The surface this nanobody covers on its target, a bacterial BrnT family toxin, is a patch of beta strands with exposed aromatic and aliphatic side chains, bordered by charged loops and the toxin's N-terminal tail.

Target sequence: MSGARFEWDASKDAENQRKHGVKFALAQYAFADPRRVIAEDLTHSQDEPRHYCFGEVDGGILTVRFTWRDGVIRIFGAGYWRKGKAIYERENQIQQ

Starting nanobody: EVQLVESGGGLVQAGGSLRLSCVASGITLSSDLLAWYRQPPGNERDWVATIDRGYTDYADSVKGRFTVSRDNAKNTLYLQMNSLEPEDTATYYCWDLVRGIWGQGTLVTVSS

Predicted complex (target, then binder):
Amino acid sequence: MSGARFEWDASKDAENQRKHGVKFALAQYAFADPRRVIAEDLTHSQDEPRHYCFGEVDGGILTVRFTWRDGVIRIFGAGYWRKGKAIYERENQIQQ
Amino acid sequence: EVQLVESGGGLVQAGGSLRLSCVASGITLSSDLLAWYRQPPGNERDWVATIDRGYTDYADSVKGRFTVSRDNAKNTLYLQMNSLEPEDTATYYCWDLVRGIWGQGTLVTVSS
Repeated sequence: MSGARFEWDASKDAENQRKHGVKFALAQYAFADPRRVIAEDLTHSQDEPRHYCFGEVDGGILTVRFTWRDGVIRIFGAGYWRKGKAIYERENQIQQ
Repeated sequence: EVQLVESGGGLVQAGGSLRLSCVASGITLSSDLLAWYRQPPGNERDWVATIDRGYTDYADSVKGRFTVSRDNAKNTLYLQMNSLEPEDTATYYCWDLVRGIWGQGTLVTVSS
């Protein structure tokens, strides 16, 4: 009963697995982390807004790139980033 | 203690208007990634509108009639509903994606 539904482009998911070793089906679980951090991706103001979700998945802090359109979370990238881990830890006041 | 509370629902005749409010308590409403959903009697919860950094998006069934907005000073999300139709009868919920929380709902009944 989270209210959010997830979708993604299958070819982008395959590319992400090849490049970063992360399936988008796994990436959706970053949103289940009650300590997750949502941040803006400030690349294009006229385009559909883009965001990051930083959340714990499988013992690491996953960075997930997404948009929210038509009531659906659309994942288009995911990976374990040191920068995303740092943001997550800072916002949750964990060891620095 | 962290919760969203909807209000402004009620009985209205077709063609009428209502403004729903969603107030956050215990936290500041997120500045983006907020939405309204509705659940018609006996049906699933349907997406109605999203507001995301000033970008707004609407279900086809409400476009042109409903307007989502936010008043940061009052920590409140609004849904202005005009030209109401009996098919708009539902319990309306606000949702904060960043927080992962729903409101309790406010009932809107549109009579002919």

Every structure here was computed, and every effect reflects a model's rating of the predicted interface, not a measurement. Residues are numbered sequentially along each chain, without an antibody numbering scheme.

In the starting model, the binder's Leu33, Ala35, Thr50, Trp95 and Leu97 gathered around target Trp68. CDR2 reached target Glu40, Pro49 and His51, while the CDR3 backbone hydrogen-bonded to target Arg36. Each variant was built on the best design so far, and its changes were kept only if the prediction improved.

The first variant combined Leu97Trp and Gly100Asp in CDR3 and was predicted to bind far worse. Leu97 had rested against target Trp68 and Ile73, while Gly100 only grazed target Arg36. Tryptophan may have fitted poorly in leucine's place, but the variant could not be positioned reliably, and either change could be responsible.

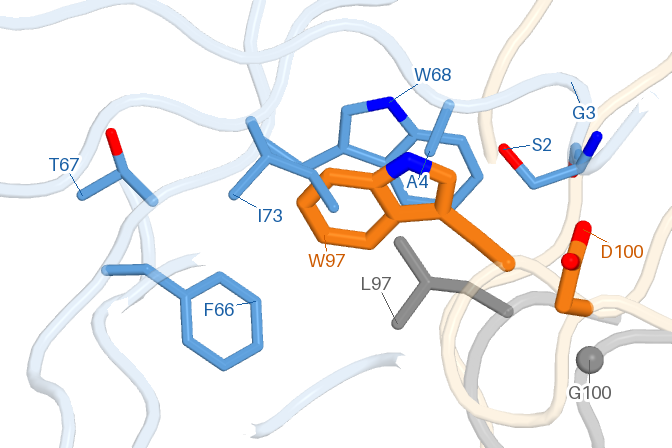
Leu97Trp and Gly100Asp laid onto the earlier pose near target Ser2, Trp68 and Ile73, with old side chains gray, new ones orange and target residues blue. These views use one predicted model apiece and draw its polar contacts as dashes; the description keeps to bonds found in a majority of the models.

With Arg53His and Val98Leu, predicted affinity fell sharply. Arg53 had touched target Pro49 and formed a salt bridge with Glu40, which a shorter, mostly neutral histidine would struggle to replace. Val98 had contacted target Ile38. The new contacts were uncertain.

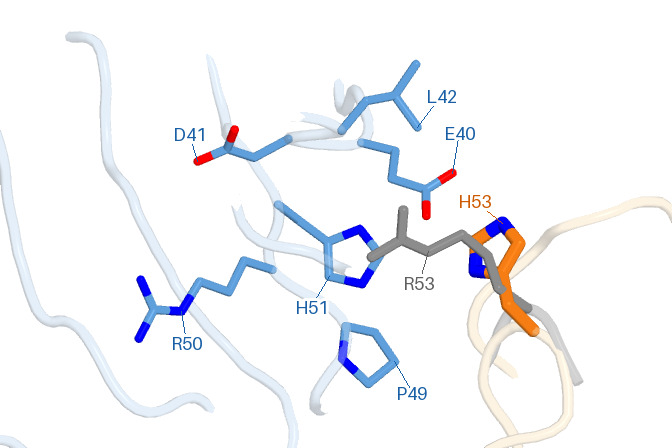
Arg53His beside target Glu40, Pro49 and His51.

Thr50Met, alone in CDR2, was predicted to diminish binding. Threonine had sat against target Trp68. No dependable arrangement emerged for methionine, whose longer side chain may have lacked room there.

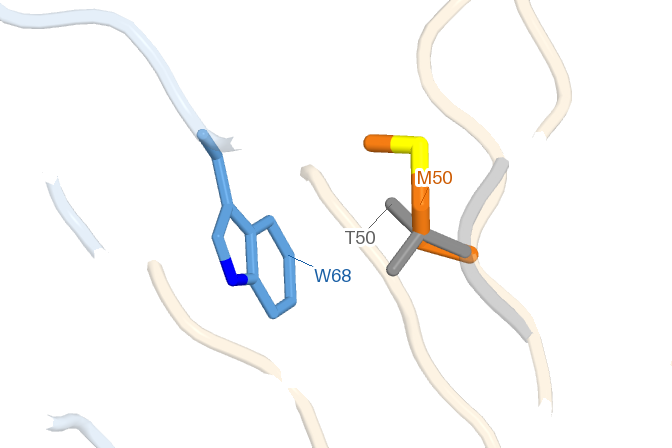
Thr50Met overlaid on the earlier pose, next to target Trp68.

Pairing Tyr55Trp with Leu97Glu gave what was expected to be a much weaker binder. Tyr55 had leaned on target Pro49, and Leu97 on the hydrophobic patch. Burying a carboxylate against target Trp68 and Ile73 would plausibly be costly, though the model was too uncertain to show this.

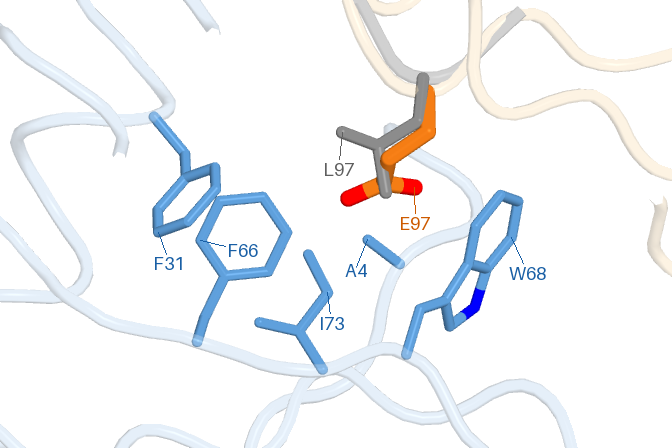
Leu97Glu superimposed on the earlier pose, among target Phe66, Trp68 and Ile73.

Leu33Pro with Asp52Tyr greatly reduced predicted binding. Leu33 had nestled among target His51, Phe66 and Trp68, and Asp52 had hydrogen-bonded to His51. Proline can distort a backbone and tyrosine cannot mimic a compact carboxylate, so either could explain why the variant found no clear placement.

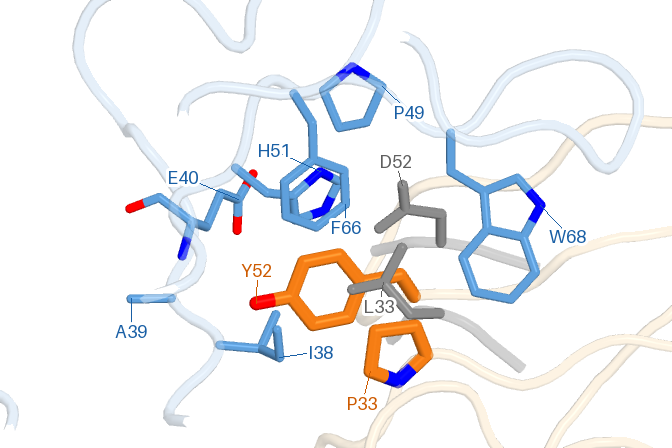
Asp52Tyr and Leu33Pro with target Pro49, His51, Phe66 and Trp68.

Asp32Ile in CDR1 was predicted to boost binding. Aspartate had touched target His51 but held its negative charge close to target Glu40. Isoleucine lay against Glu40 instead, probably relieving the repulsion. This became the best design so far.

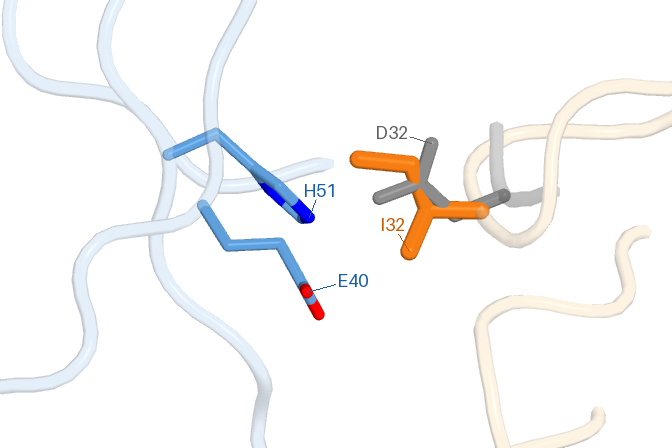
Asp32Ile near target Glu40 and His51.

On that background, Tyr55Ser lowered predicted affinity. The tyrosine ring had covered target Pro49, and little serine likely offered too small a surface to do the same, although its position was unresolved.

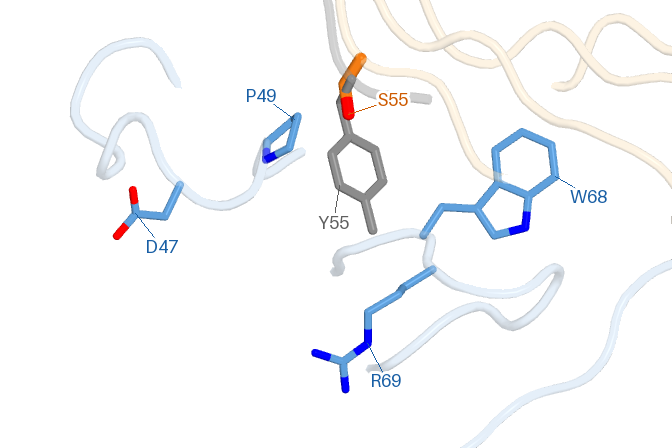
Tyr55Ser with target Asp47, Pro49 and Arg69.

Thr50Asn and Tyr55Arg together improved predicted binding. Asn50 retained the contact with target Trp68 and added a hydrogen bond to the backbone of Gly71. Arg55 still reached target Pro49, despite approaching the like-charged Arg69. Elsewhere, binder Asp57 settled against target Arg69 and Asp70, and binder Trp102 hydrogen-bonded to the backbone of target Met1. The asparagine's new bond is an appealing explanation, but neither change was tested alone. Both were carried forward.

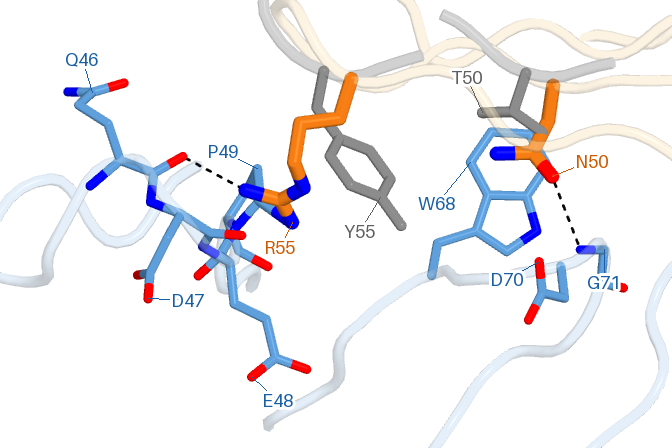
Tyr55Arg and Thr50Asn with target Pro49, Trp68 and Gly71.

The variant carrying Asn50Ile and Asp57Ile was predicted to bind much worse. The old residues had hydrogen-bonded to the target backbone at Gly71 and Asp70, respectively. Isoleucine side chains cannot do that, a loss that may have outweighed removing a negative charge near Asp70. No trustworthy pose was available to check.

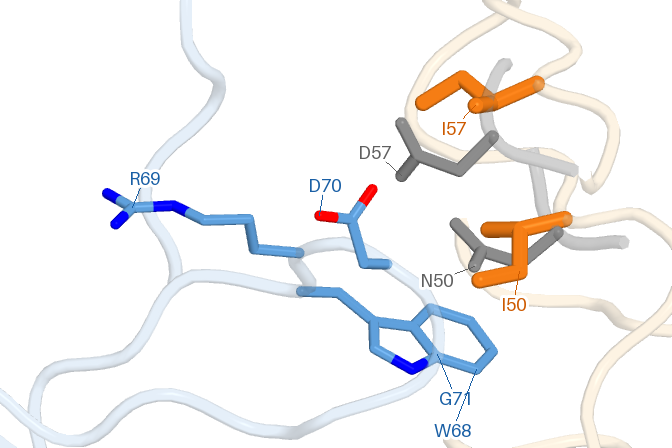
Asn50Ile and Asp57Ile along target Trp68, Arg69, Asp70 and Gly71.

Leu97Ser by itself caused a steep fall in predicted affinity. Leucine had been touching target Phe66, Trp68 and Ile73, whereas the serine variant had no well-defined binding position. This single change suggests that the patch needs substantial nonpolar cover.

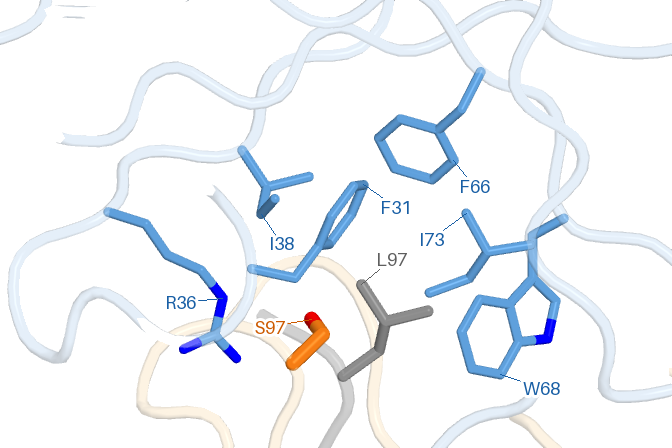
Leu97Ser facing target Phe66, Trp68 and Ile73.

Arg53Tyr plus Val98Ala was expected to make a weaker binder. Position 53 exchanged its contact with target Pro49 for one with Gln46, while Ala98 preserved valine's contacts with target Arg36 and Ile38. Binder Trp102 lost its bond to target Met1. New contacts from binder Trp95 to target Ser2, and from Leu97 to target Phe31, apparently did not compensate.

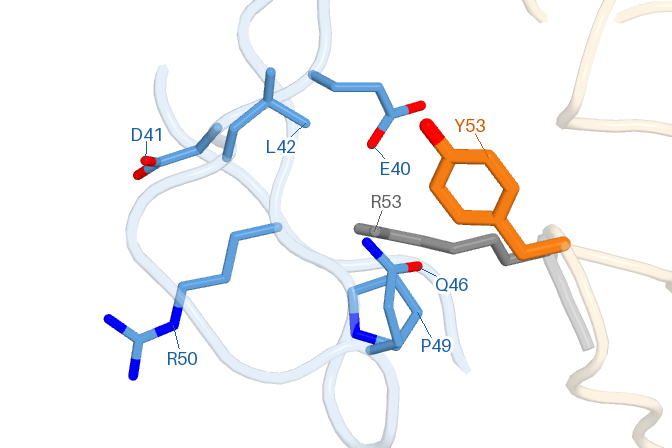
Arg53Tyr near target Glu40, Gln46 and Pro49.

Asp52Ala, combined with the reversion Arg55Tyr, was predicted to diminish binding severely. Both old residues had touched target Pro49, and the new arrangement was unclear. Since tyrosine had served at 55 in earlier designs, suspicion falls more on alanine, which cannot supply Asp52's hydrogen bond to target His51, though the two effects were not separated.

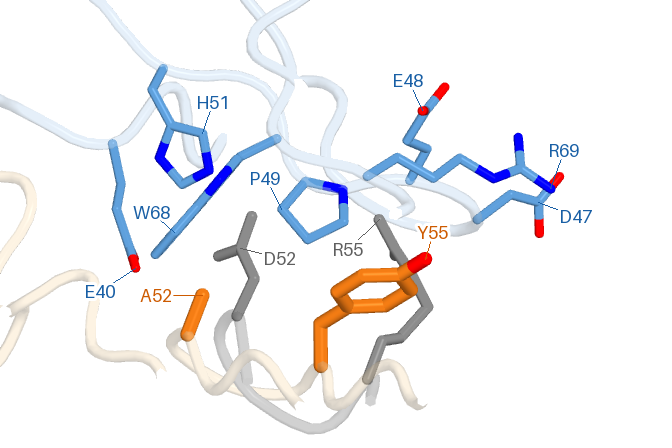
Arg55Tyr and Asp52Ala around target Pro49, His51 and Arg69.

Leu34Ile and Val98Tyr reduced predicted binding. Position 34 stayed at the fringe of target Trp68, and Tyr98 kept both the backbone hydrogen bond to target Arg36 and the contact with Ile38. These contacts do not explain the decline.

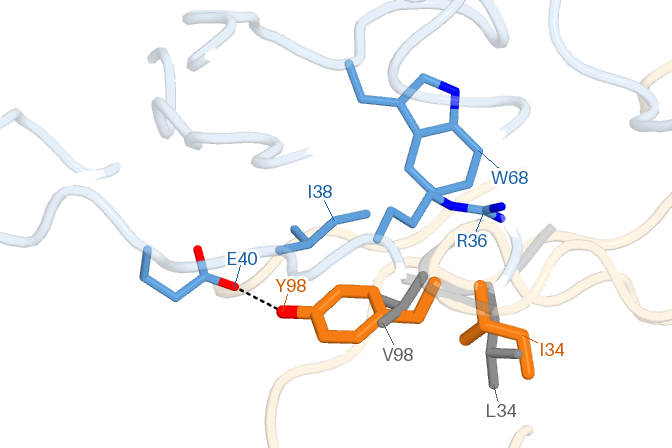
Val98Tyr and Leu34Ile with target Arg36, Ile38 and Trp68.

With Val98Asn alone, predicted affinity rose. Asparagine made the same contacts with target Arg36 and Ile38, while the neighboring binder residue Leu97 now reached target Phe31. A subtle adjustment of CDR3 is possible, but that contact had also appeared in the Arg53Tyr and Val98Ala variant, so it was no guarantee of a gain. Asn98 joined the best design so far.

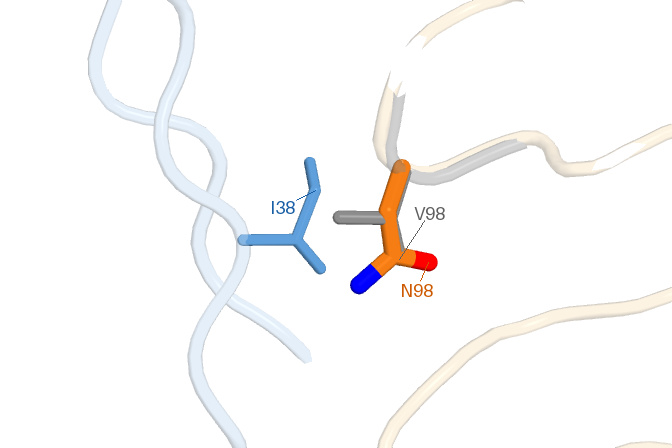
Val98Asn against target Ile38.

The Leu34Phe variant was predicted to bind worse. Neither side chain did more than brush target Trp68, yet binder Asn50 lost its hydrogen bond to target Gly71, and binder Arg55 traded contact with target Arg69 for a bond to the backbone of Asp47. The larger ring may have acted indirectly by nudging CDR2.

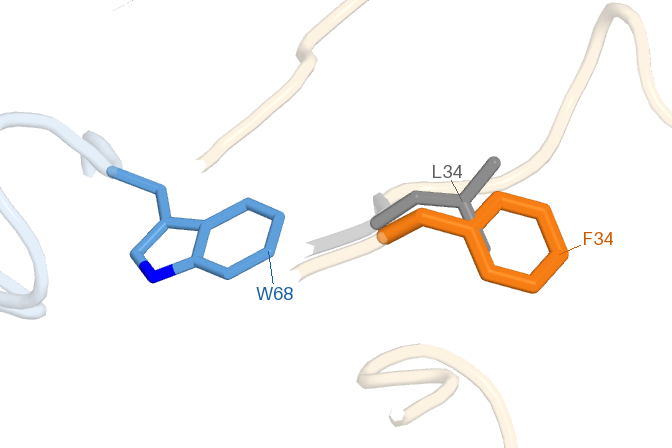
Leu34Phe and target Trp68.

Leu34Val with Gly100Asn was expected to yield a stronger binder. Val34 remained marginal to target Trp68, while Asn100 met target Ser2 where glycine had only skimmed Arg36. The benefit could have come from this contact with the tail, from the smaller residue at 34, or from both. The pair was kept.

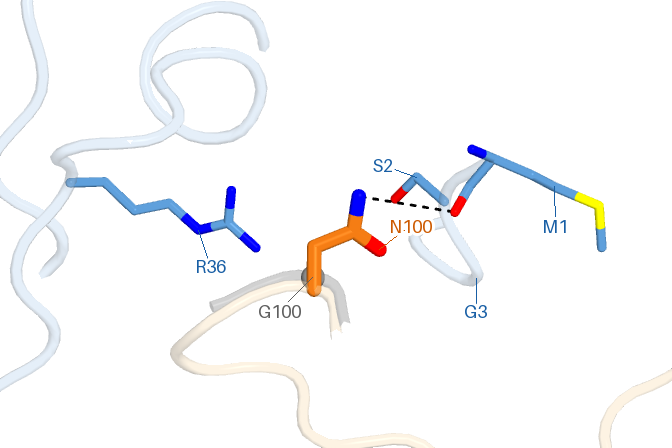
Gly100Asn near target Met1, Ser2, Gly3 and Arg36.

After Asn50Phe and Asn98Gln, predicted binding was greatly reduced. Phenylalanine could not reproduce Asn50's hydrogen bond to target Gly71 and may have crowded Trp68, while glutamine lengthened the side chain beside target Ile38. The complex was too uncertain to apportion the loss.

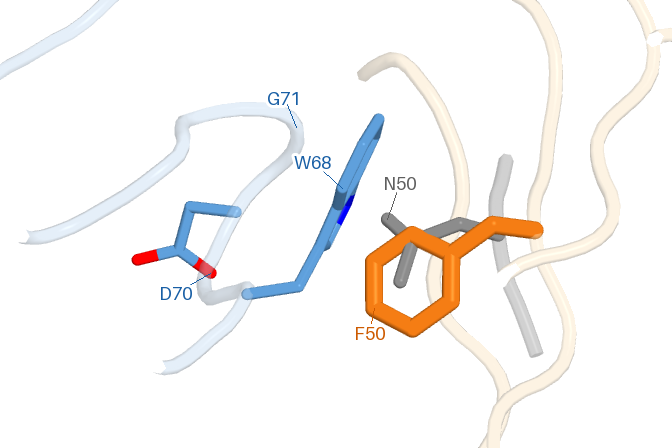
Asn50Phe beside target Trp68, Asp70 and Gly71.

The best design overall carried Asp32Ile, Leu34Val, Thr50Asn, Tyr55Arg, Val98Asn and Gly100Asn. It had a confidently modelled interface and was predicted to bind far better than the starting nanobody.

Final sequence: EVQLVESGGGLVQAGGSLRLSCVASGITLSSILVAWYRQPPGNERDWVANIDRGRTDYADSVKGRFTVSRDNAKNTLYLQMNSLEPEDTATYYCWDLNRNIWGQGTLVTVSS

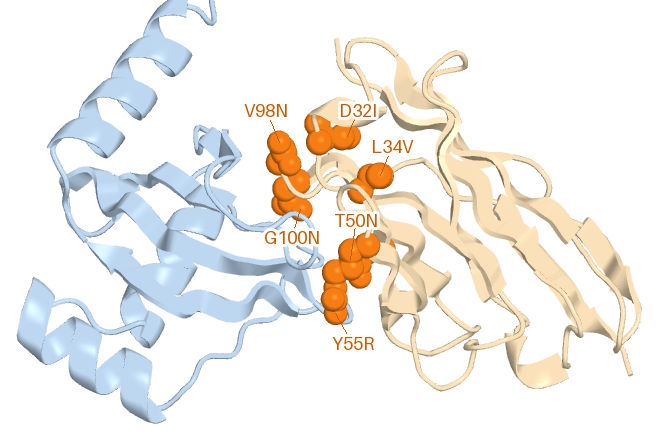
The whole final complex, with the target pale blue, the binder pale orange and side chains that differ from the start as orange spheres.

Against this target, the predictions favor a hydrophobic center, with binder Leu33, Ala35, Trp95 and Leu97 surrounding target Trp68. The evidence is clearest for leucine at 97: serine alone was very costly, and variants containing glutamate or tryptophan there also fared badly.

Around that center, they favor compact hydrogen-bonding side chains, with Asn50 meeting the backbone of target Gly71, Asp52 meeting His51, and Asp57 meeting the backbone of Asp70. Target Glu40 is best faced by an uncharged isoleucine at binder position 32 and an arginine at 53, while 55 seems to need a long or large side chain. In CDR3, Asn98 suits the spot by target Ile38 while preserving the backbone bond to Arg36, and Asn100 joins the framework's Trp102 in covering the target's tail.

The predictions argue against large or nonpolar replacements at binder position 50, phenylalanine at 34, serine at 55 and a negative charge at 32. Preferences seen only in paired changes, including those at 33, 52, 53, 57 and 100, remain the most tentative.